Student: A tryptophan sits in a loop of the target site, between two glycines. What protein is this, and what faces it?

The target sequence is: MLIEAQQTFTLRHPGGQAAGLAFVRDAGAALAHVRFLRGLRADARGVTGELIVPVPVLGEVDLPFLSRLTVTPDGATLTPQPIGGERAWVEVAGQAQVDAAGAVTFHFHFRAHLATPQAEGWGGAAFEKMVRAAAGRTLERVAGELPAGIGAAMGRAD

The starting binder is: SALIERVGRILLPFVSEVLGEDPEKGLREFSDEDLTQAIYFLLMREYPSEVNEEFYESLIRFFEENNETVAAQVLLRATKEFKRRFYN

Predicted starting complex, target first:
């Protein structure tokens, strides 16, 4: 099943424009304090890890992702890359734009592909509908932690 | 009982997340039939030898005793469909 969440927010980098640009172009540092991410590995080409979603009934769902980082004139982007052989994964897309004052506008889009629960029999279709709704709201709530996590990473960069 | 408490603690987060931050709006998004069928399927998948009318009533009482009024209402609606399906 596919569920989605988006997050758009603005944070001011305390070091101004130049520090803000360096920050968003170092995805490992920028995401290091995001609590729902586990096993982060990053380099100049991108970032990989697992997005953790505690879905009711399904439990803690580990969603591997791989995103390529591209430097732009005013920041950076993350572009999701294929992950072969996984039944559950997440596409992590992101944009960060830094203005002259060091204000950084982030836009993240998560597309999570979850394993479909076996739902044969009476009520299985309704159960699957409810699990999808629960998983979608959980992903939205988890993604809502991004501003706090990225903001904490900005504080440590000081 | 320990079983009822365990089942109630599994079911409560599921109901809460499905309904969202505004339970009355969430209830309008799902029909009684949807809620009934989903809860029955979950209970039969996890506890097939325990599901009967008394089991539903014990869960309702657990939710009422713990001030989980919305979850108790969801269970009451699910009990109507369980009785209709399995006593007719």
């Amino acid at each position: 099943m596919l569920i989605e969440a988006q997050q758009t927010f603005t944070l001011r980098h305390p070091g101004g424009q130049a520090a803000g640009l360096a920050f968003v172009r170092d995805a490992g540092a920028a995401l290091a304090h995001v609590r729902f991410l586990r096993g982060l590995r990053a380099d100049a080409r991108g970032v990989t890890g697992e997005l953790i979603v505690p879905v009711p009934v399904l439990g803690e769902v580990d969603l591997p992702f791989l995103s390529r980082l591209t430097v732009t004139p005013d920041g950076a982007t993350l572009t999701p890359q294929p992950i072969g052989g996984e039944r559950a994964w997440v596409e992590v897309a992101g944009q960060a734009q830094v203005d002259a004052a060091g204000a950084v506008t982030f836009h993240f889009h998560f597309r999570a592909h979850l394993a479909t629960p076996q739902a044969e029999g009476w009520g299985g279709a309704a159960f699957e509908k409810m699990v999808r709704a629960a998983a979608g709201r959980t992903l939205e709530r988890v993604a809502g932690e991004l501003p706090a996590g990225i903001g904490a990473a900005m504080g440590r960069a000081d | 009982s320990a079983l009822i408490e365990r089942v109630g603690r599994i079911l409560l987060p599921f109901v809460s997340e499905v309904l969202g931050e505004d339970p009355e709006k969430g209830l309008r998004e799902f029909s009684d039939e949807d809620l009934t069928q989903a809860i029955y399927f979950l209970l039969m998948r996890e506890y097939p030898s325990e599901v009967n009318e008394e089991f539903y009533e014990s869960l309702i009482r657990f939710f009422e005793e713990n001030n989980e009024t919305v979850a108790a209402q969801v269970l009451l609606r699910a009990t109507k469909e369980f009785k209709r399906r399995f006593y007719n």

Tutor: The target is a DUF3809 domain-containing protein from Deinococcus. Its Trp122 loop leads into a helix bearing nonpolar Phe127 and Met130, then charged Arg137 and Arg141. An 88-residue minibinder faces this stretch, mainly through helices 1 and 3. Every structure and outcome in this ranked series of variants is computed, not measured.

Student: What comes of swapping the binder's glutamate 29 to tyrosine and leucine 42 to isoleucine?

Tutor: That is expected to hurt, so the start remains the parent sequence. There, Glu29 in helix 2 forms a salt bridge with target Arg137, and Leu42 in helix 3 rests against target Val57 and Phe127. Tyrosine removes the charge and isoleucine branches earlier, but the candidate cannot be placed reliably, leaving the cause open.

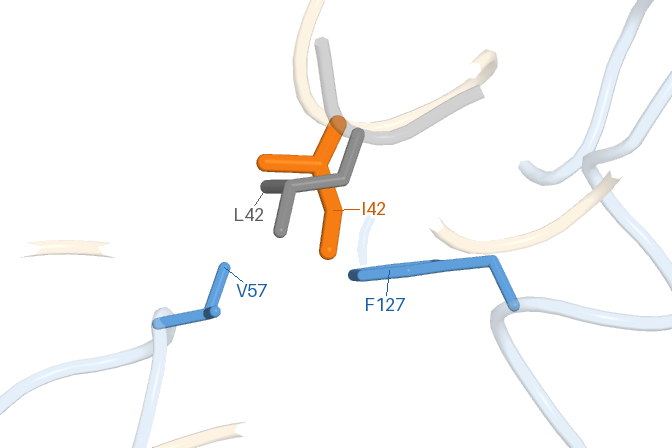
Leucine 42 to isoleucine, with the old side chain gray, the new one orange, and target Val57 and Phe127 blue. In every panel, a dashed line is a polar contact in that particular model; the text goes by what most predictions agree on, which may be fewer bonds.

Student: And leucine 35 to histidine with alanine 38 to glycine, both in helix 3?

Tutor: This candidate is more likely to bind, by the model, and becomes the parent sequence. His35 only grazes target Met130, where leucine packs, and Gly38 loosens alanine's contact with target Ala126, Phe127 and Met130. These lighter contacts don't explain the gain.

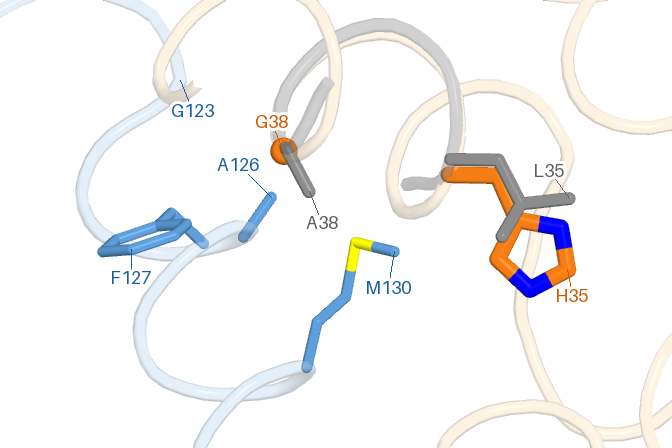
Alanine 38 to glycine and leucine 35 to histidine, beside target Gly123, Ala126, Phe127 and Met130.

Student: What about phenylalanine 14 to leucine and phenylalanine 41 to tryptophan?

Tutor: A much weaker binder is expected, and neither swap stays. Phe14 in helix 1 nestles among target Pro56, Val57, Phe127, Met130, Val131 and Ala134, while Phe41 in helix 3 lies against target Ala119, Gly123, Gly124 and Phe127. Leucine may underfill one spot or tryptophan crowd the other, though no dependable complex emerges to show it.

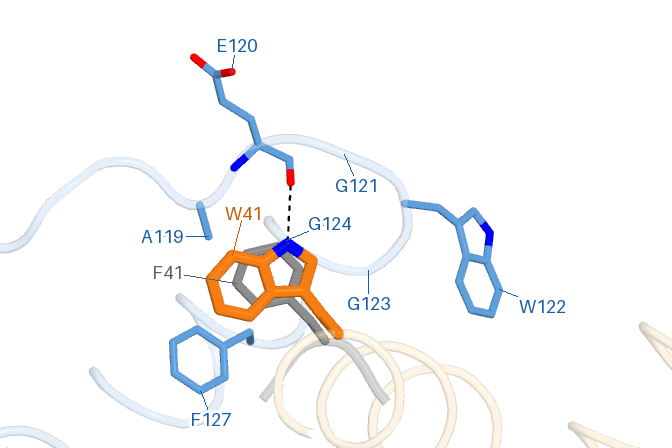
Phenylalanine 41 to tryptophan, near target Ala119 through Gly124 and Phe127.

Student: How does alanine 2 to glutamate fare with phenylalanine 82 to leucine?

Tutor: Predicted binding is about the same, and the parent sequence stands. Position 2, in helix 1, has no lasting target contact either way. In helix 5, Leu82 gains only a glancing touch on target Trp122.

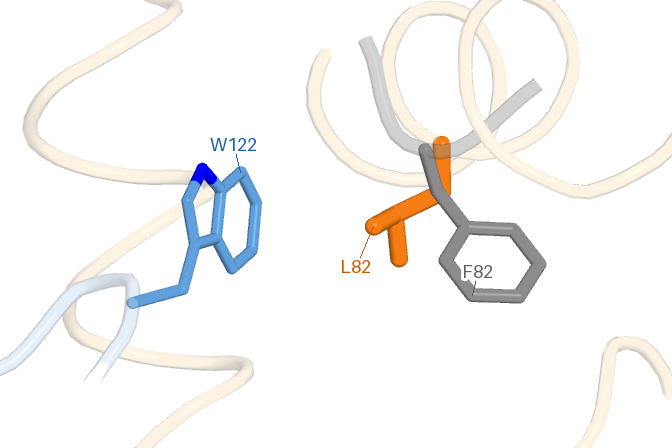
Phenylalanine 82 to leucine, beside target Trp122.

Student: Suppose the swaps are glutamate 17 to aspartate and phenylalanine 30 to lysine?

Tutor: They are expected to hurt badly and are dropped. Glu17 in helix 1 hydrogen-bonds to target Thr138 and pairs with Arg141, and the binder's loop residue Phe30 covers target Lys129, Met130 and Ala133. The new arrangement is uncertain, but aspartate may fall short of those partners, and lysine would bring a like charge near Lys129.

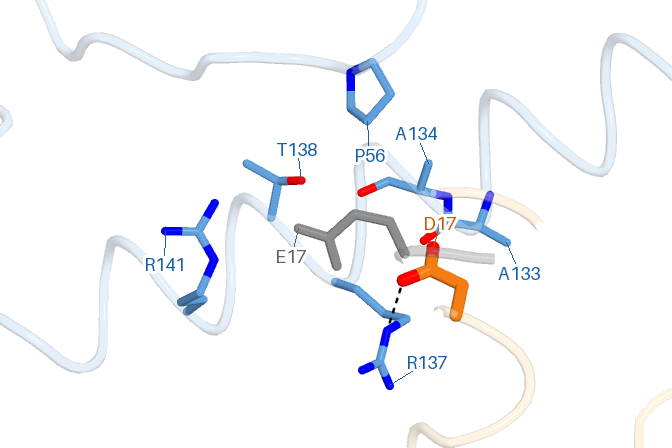
Glutamate 17 to aspartate, among target Pro56, Ala134, Arg137, Thr138 and Arg141.

Student: What of aspartate 34 to methionine and glycine 38 to leucine, in helix 3?

Tutor: By the model, binding is far less likely, so the parent sequence holds. Methionine cannot keep Asp34's salt bridge to target Lys129, and leucine may be too bulky where glycine sits close to the target helix. Both are inferences, since the candidate finds no convincing placement.

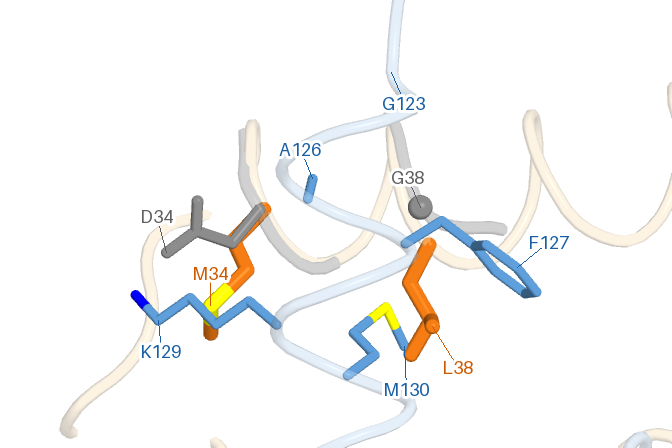
Aspartate 34 to methionine and glycine 38 to leucine, overlaid on the parent's pose by target Ala126, Phe127, Lys129 and Met130.

Student: And alanine 72 to glycine with phenylalanine 82 to leucine, in helix 5?

Tutor: This pair is expected to help greatly, and both carry forward. Position 72 has no steady target contact before or after, Leu82 brushes target Trp122, and binder Glu29 gains a backbone hydrogen bond to target Lys129. That hardly explains so large a gain. Leu82 also appears in an unchanged result alongside Glu2, so it cannot simply take the credit.

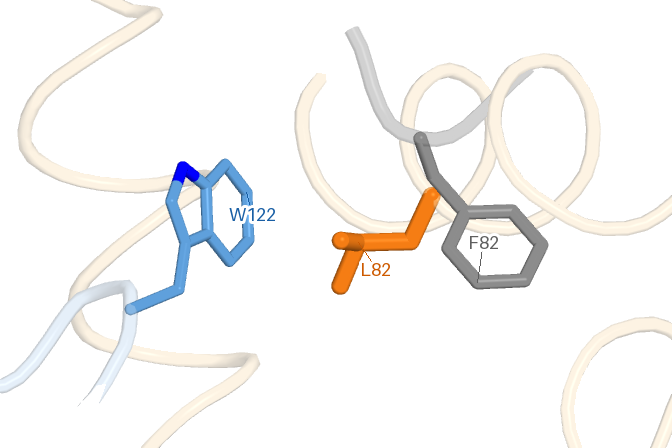
Phenylalanine 82 to leucine, next to target Trp122.

Student: What happens with glutamate 33 to arginine and leucine 82 to arginine?

Tutor: The candidate is expected to be a far weaker binder and is set aside. Position 33 in helix 3 loses its faint touch on target Trp122. Arg82 packs against that tryptophan, but binder Phe86 no longer does. Arginine may displace a better partner, or the added positive charge may be unwelcome.

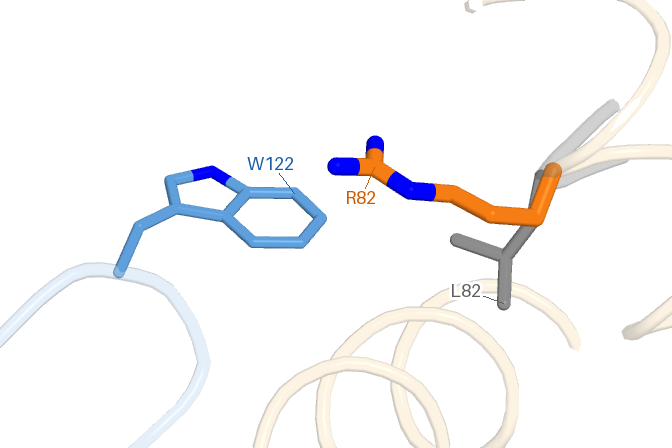
Leucine 82 to arginine, beside target Trp122.

Student: How about valine 18 to tryptophan and phenylalanine 41 to isoleucine?

Tutor: Together they are expected to hurt a great deal, and neither is kept. Trp18 in helix 1 retains valine's contacts and adds target Ala134, yet binder Phe14 loses target Phe127, Met130 and Val131. Ile41 gives up target Ala119 and Gly124. Crowding near Phe14 and loss of the flat ring at 41 are both plausible causes.

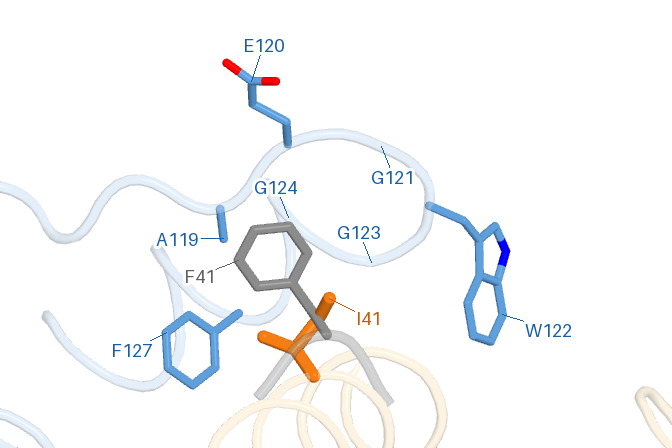
Phenylalanine 41 to isoleucine, near target Ala119 through Gly124 and Phe127.

Student: And valine 18 to glutamate with tyrosine 40 to aspartate?

Tutor: Binding is about as likely as before, by the model, so the parent sequence stays. Glu18 keeps the contact with target Met130 and the backbone hydrogen bond to Arg137. In helix 3, Asp40 meets target Trp122 as tyrosine does. Neither position seems to need its original side chain.

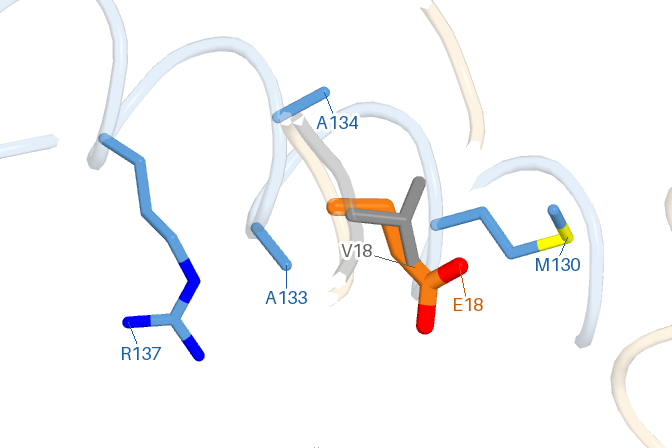
Valine 18 to glutamate, by target Met130, Ala133, Ala134 and Arg137.

Student: What follows from phenylalanine 30 to isoleucine and arginine 45 to methionine?

Tutor: This candidate is much less likely to bind, by the model, and goes no further. In the parent, Phe30 spans target Lys129, Met130 and Ala133, and Arg45 in helix 3 leans on target Phe127. No reliable complex is predicted, as with Lys30. That suggests the ring at 30 matters, though each case includes another swap.

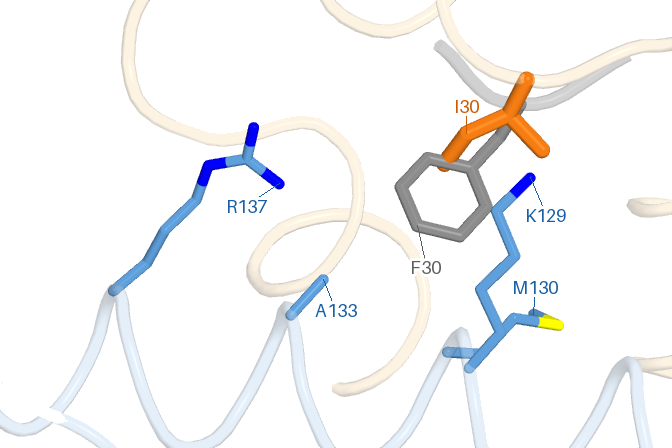
Phenylalanine 30 to isoleucine, overlaid on the parent's pose by target Lys129, Met130, Ala133 and Arg137.

Student: What about glycine 38 to alanine and leucine 42 to tryptophan?

Tutor: A stronger binder is expected, and this becomes the parent sequence. Ala38 restores close packing on target Ala126, Phe127 and Met130, while Trp42 offers a broader surface to leucine's partners, target Val57 and Phe127. Better nonpolar filling may outweigh the loss of the Glu29 hydrogen bond and Asp34 salt bridge to target Lys129.

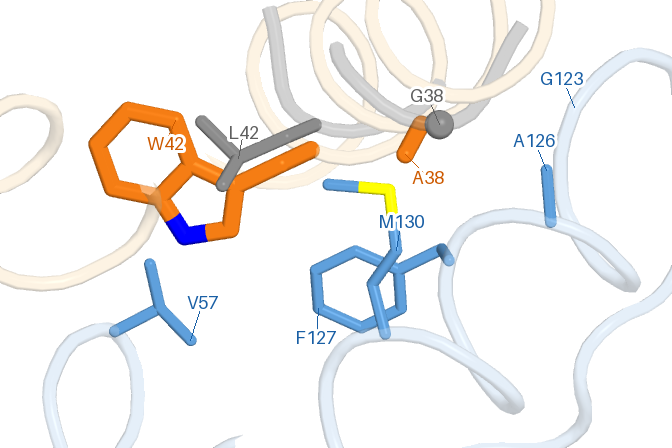
Glycine 38 to alanine and leucine 42 to tryptophan, with target Val57, Ala126, Phe127 and Met130.

Student: And glutamine 37 to tyrosine with phenylalanine 41 to valine, in helix 3?

Tutor: Those are expected to hurt severely and are discarded. Gln37 lies against target Trp122 and Gly123, with Phe41 alongside, but neither replacement holds a steady contact. The binder shifts, and its Glu17 loses hydrogen bonds to target Arg137 and Thr138. The original pair may help seat the whole binder.

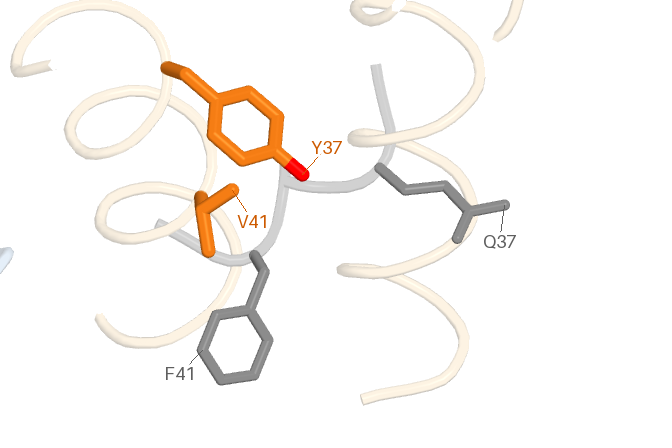
Phenylalanine 41 to valine and glutamine 37 to tyrosine, with the old binder overlaid on the new pose and no target residue near enough to draw.

Student: How do valine 18 to alanine and phenylalanine 41 to tyrosine compare?

Tutor: They are expected to make little difference, and the parent sequence is retained. Both residues keep their predecessors' contacts, and the polar links to target Lys129 return. Tyrosine presumably fits because it preserves phenylalanine's flat, single ring.

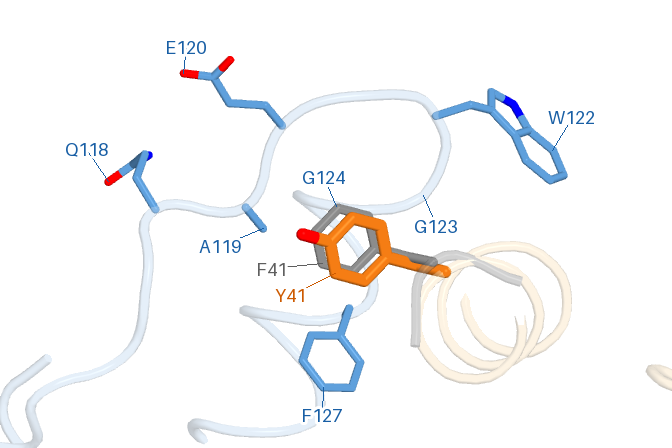
Phenylalanine 41 to tyrosine, near target Ala119, Trp122, Gly123, Gly124 and Phe127.

Student: What of glutamate 17 to tryptophan and leucine 19 to glutamate, in helix 1?

Tutor: The model makes binding less likely, so neither is adopted. Trp17 spreads over target Pro56, Ala134, Arg137, Thr138 and Arg141, but forfeits the Thr138 hydrogen bond and Arg141 salt bridge. Glu19 loses leucine's light touch on target Arg137. Extra packing seems a poor substitute for polar pairing here.

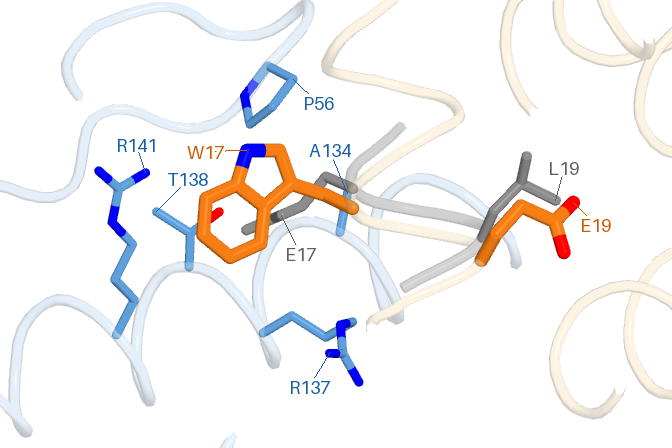
Glutamate 17 to tryptophan and leucine 19 to glutamate, by target Pro56, Ala134, Arg137, Thr138 and Arg141.

Student: Which candidate ranks highest overall?

Tutor: The one carrying His35, Trp42, Gly72 and Leu82, with alanine back at 38. It is expected to be a far stronger binder than the start, and its interface is predicted with confidence.

Its sequence is: SALIERVGRILLPFVSEVLGEDPEKGLREFSDEDHTQAIYFWLMREYPSEVNEEFYESLIRFFEENNETVAGQVLLRATKELKRRFYN

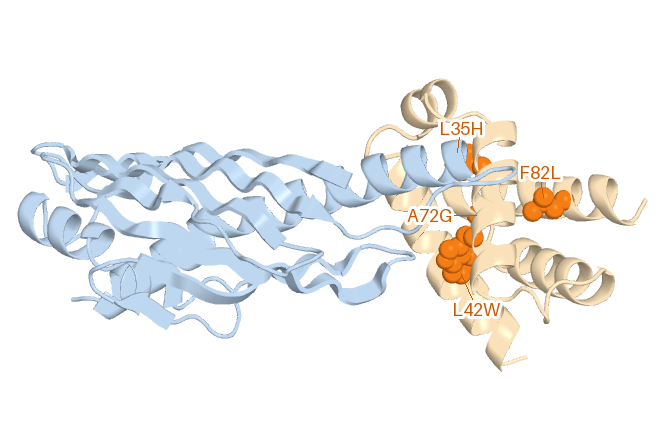
The whole final complex, with the target pale blue, the binder pale orange and side chains that differ from the start as orange spheres.

Student: So what does this target want from a binder?

Tutor: The predictions favor aromatic rings around target Val57, Phe127 and Met130, supplied by binder Phe14, Phe30 and Trp42, with phenylalanine or tyrosine at 41. They favor a small residue at 38, and glutamate at 17 to reach target Thr138 and Arg141. Binder Gln37, Tyr40, Leu82 and Phe86 surround target Trp122, with some freedom at 40, as there is at 18.

Because the swaps come in pairs, advice on single positions is inferred. Still, the predictions argue against removing the rings at 14 or 30, branched side chains or tryptophan at 41, bulk at 38, arginines at 33 and 82 together, and shortening or neutralizing Glu17.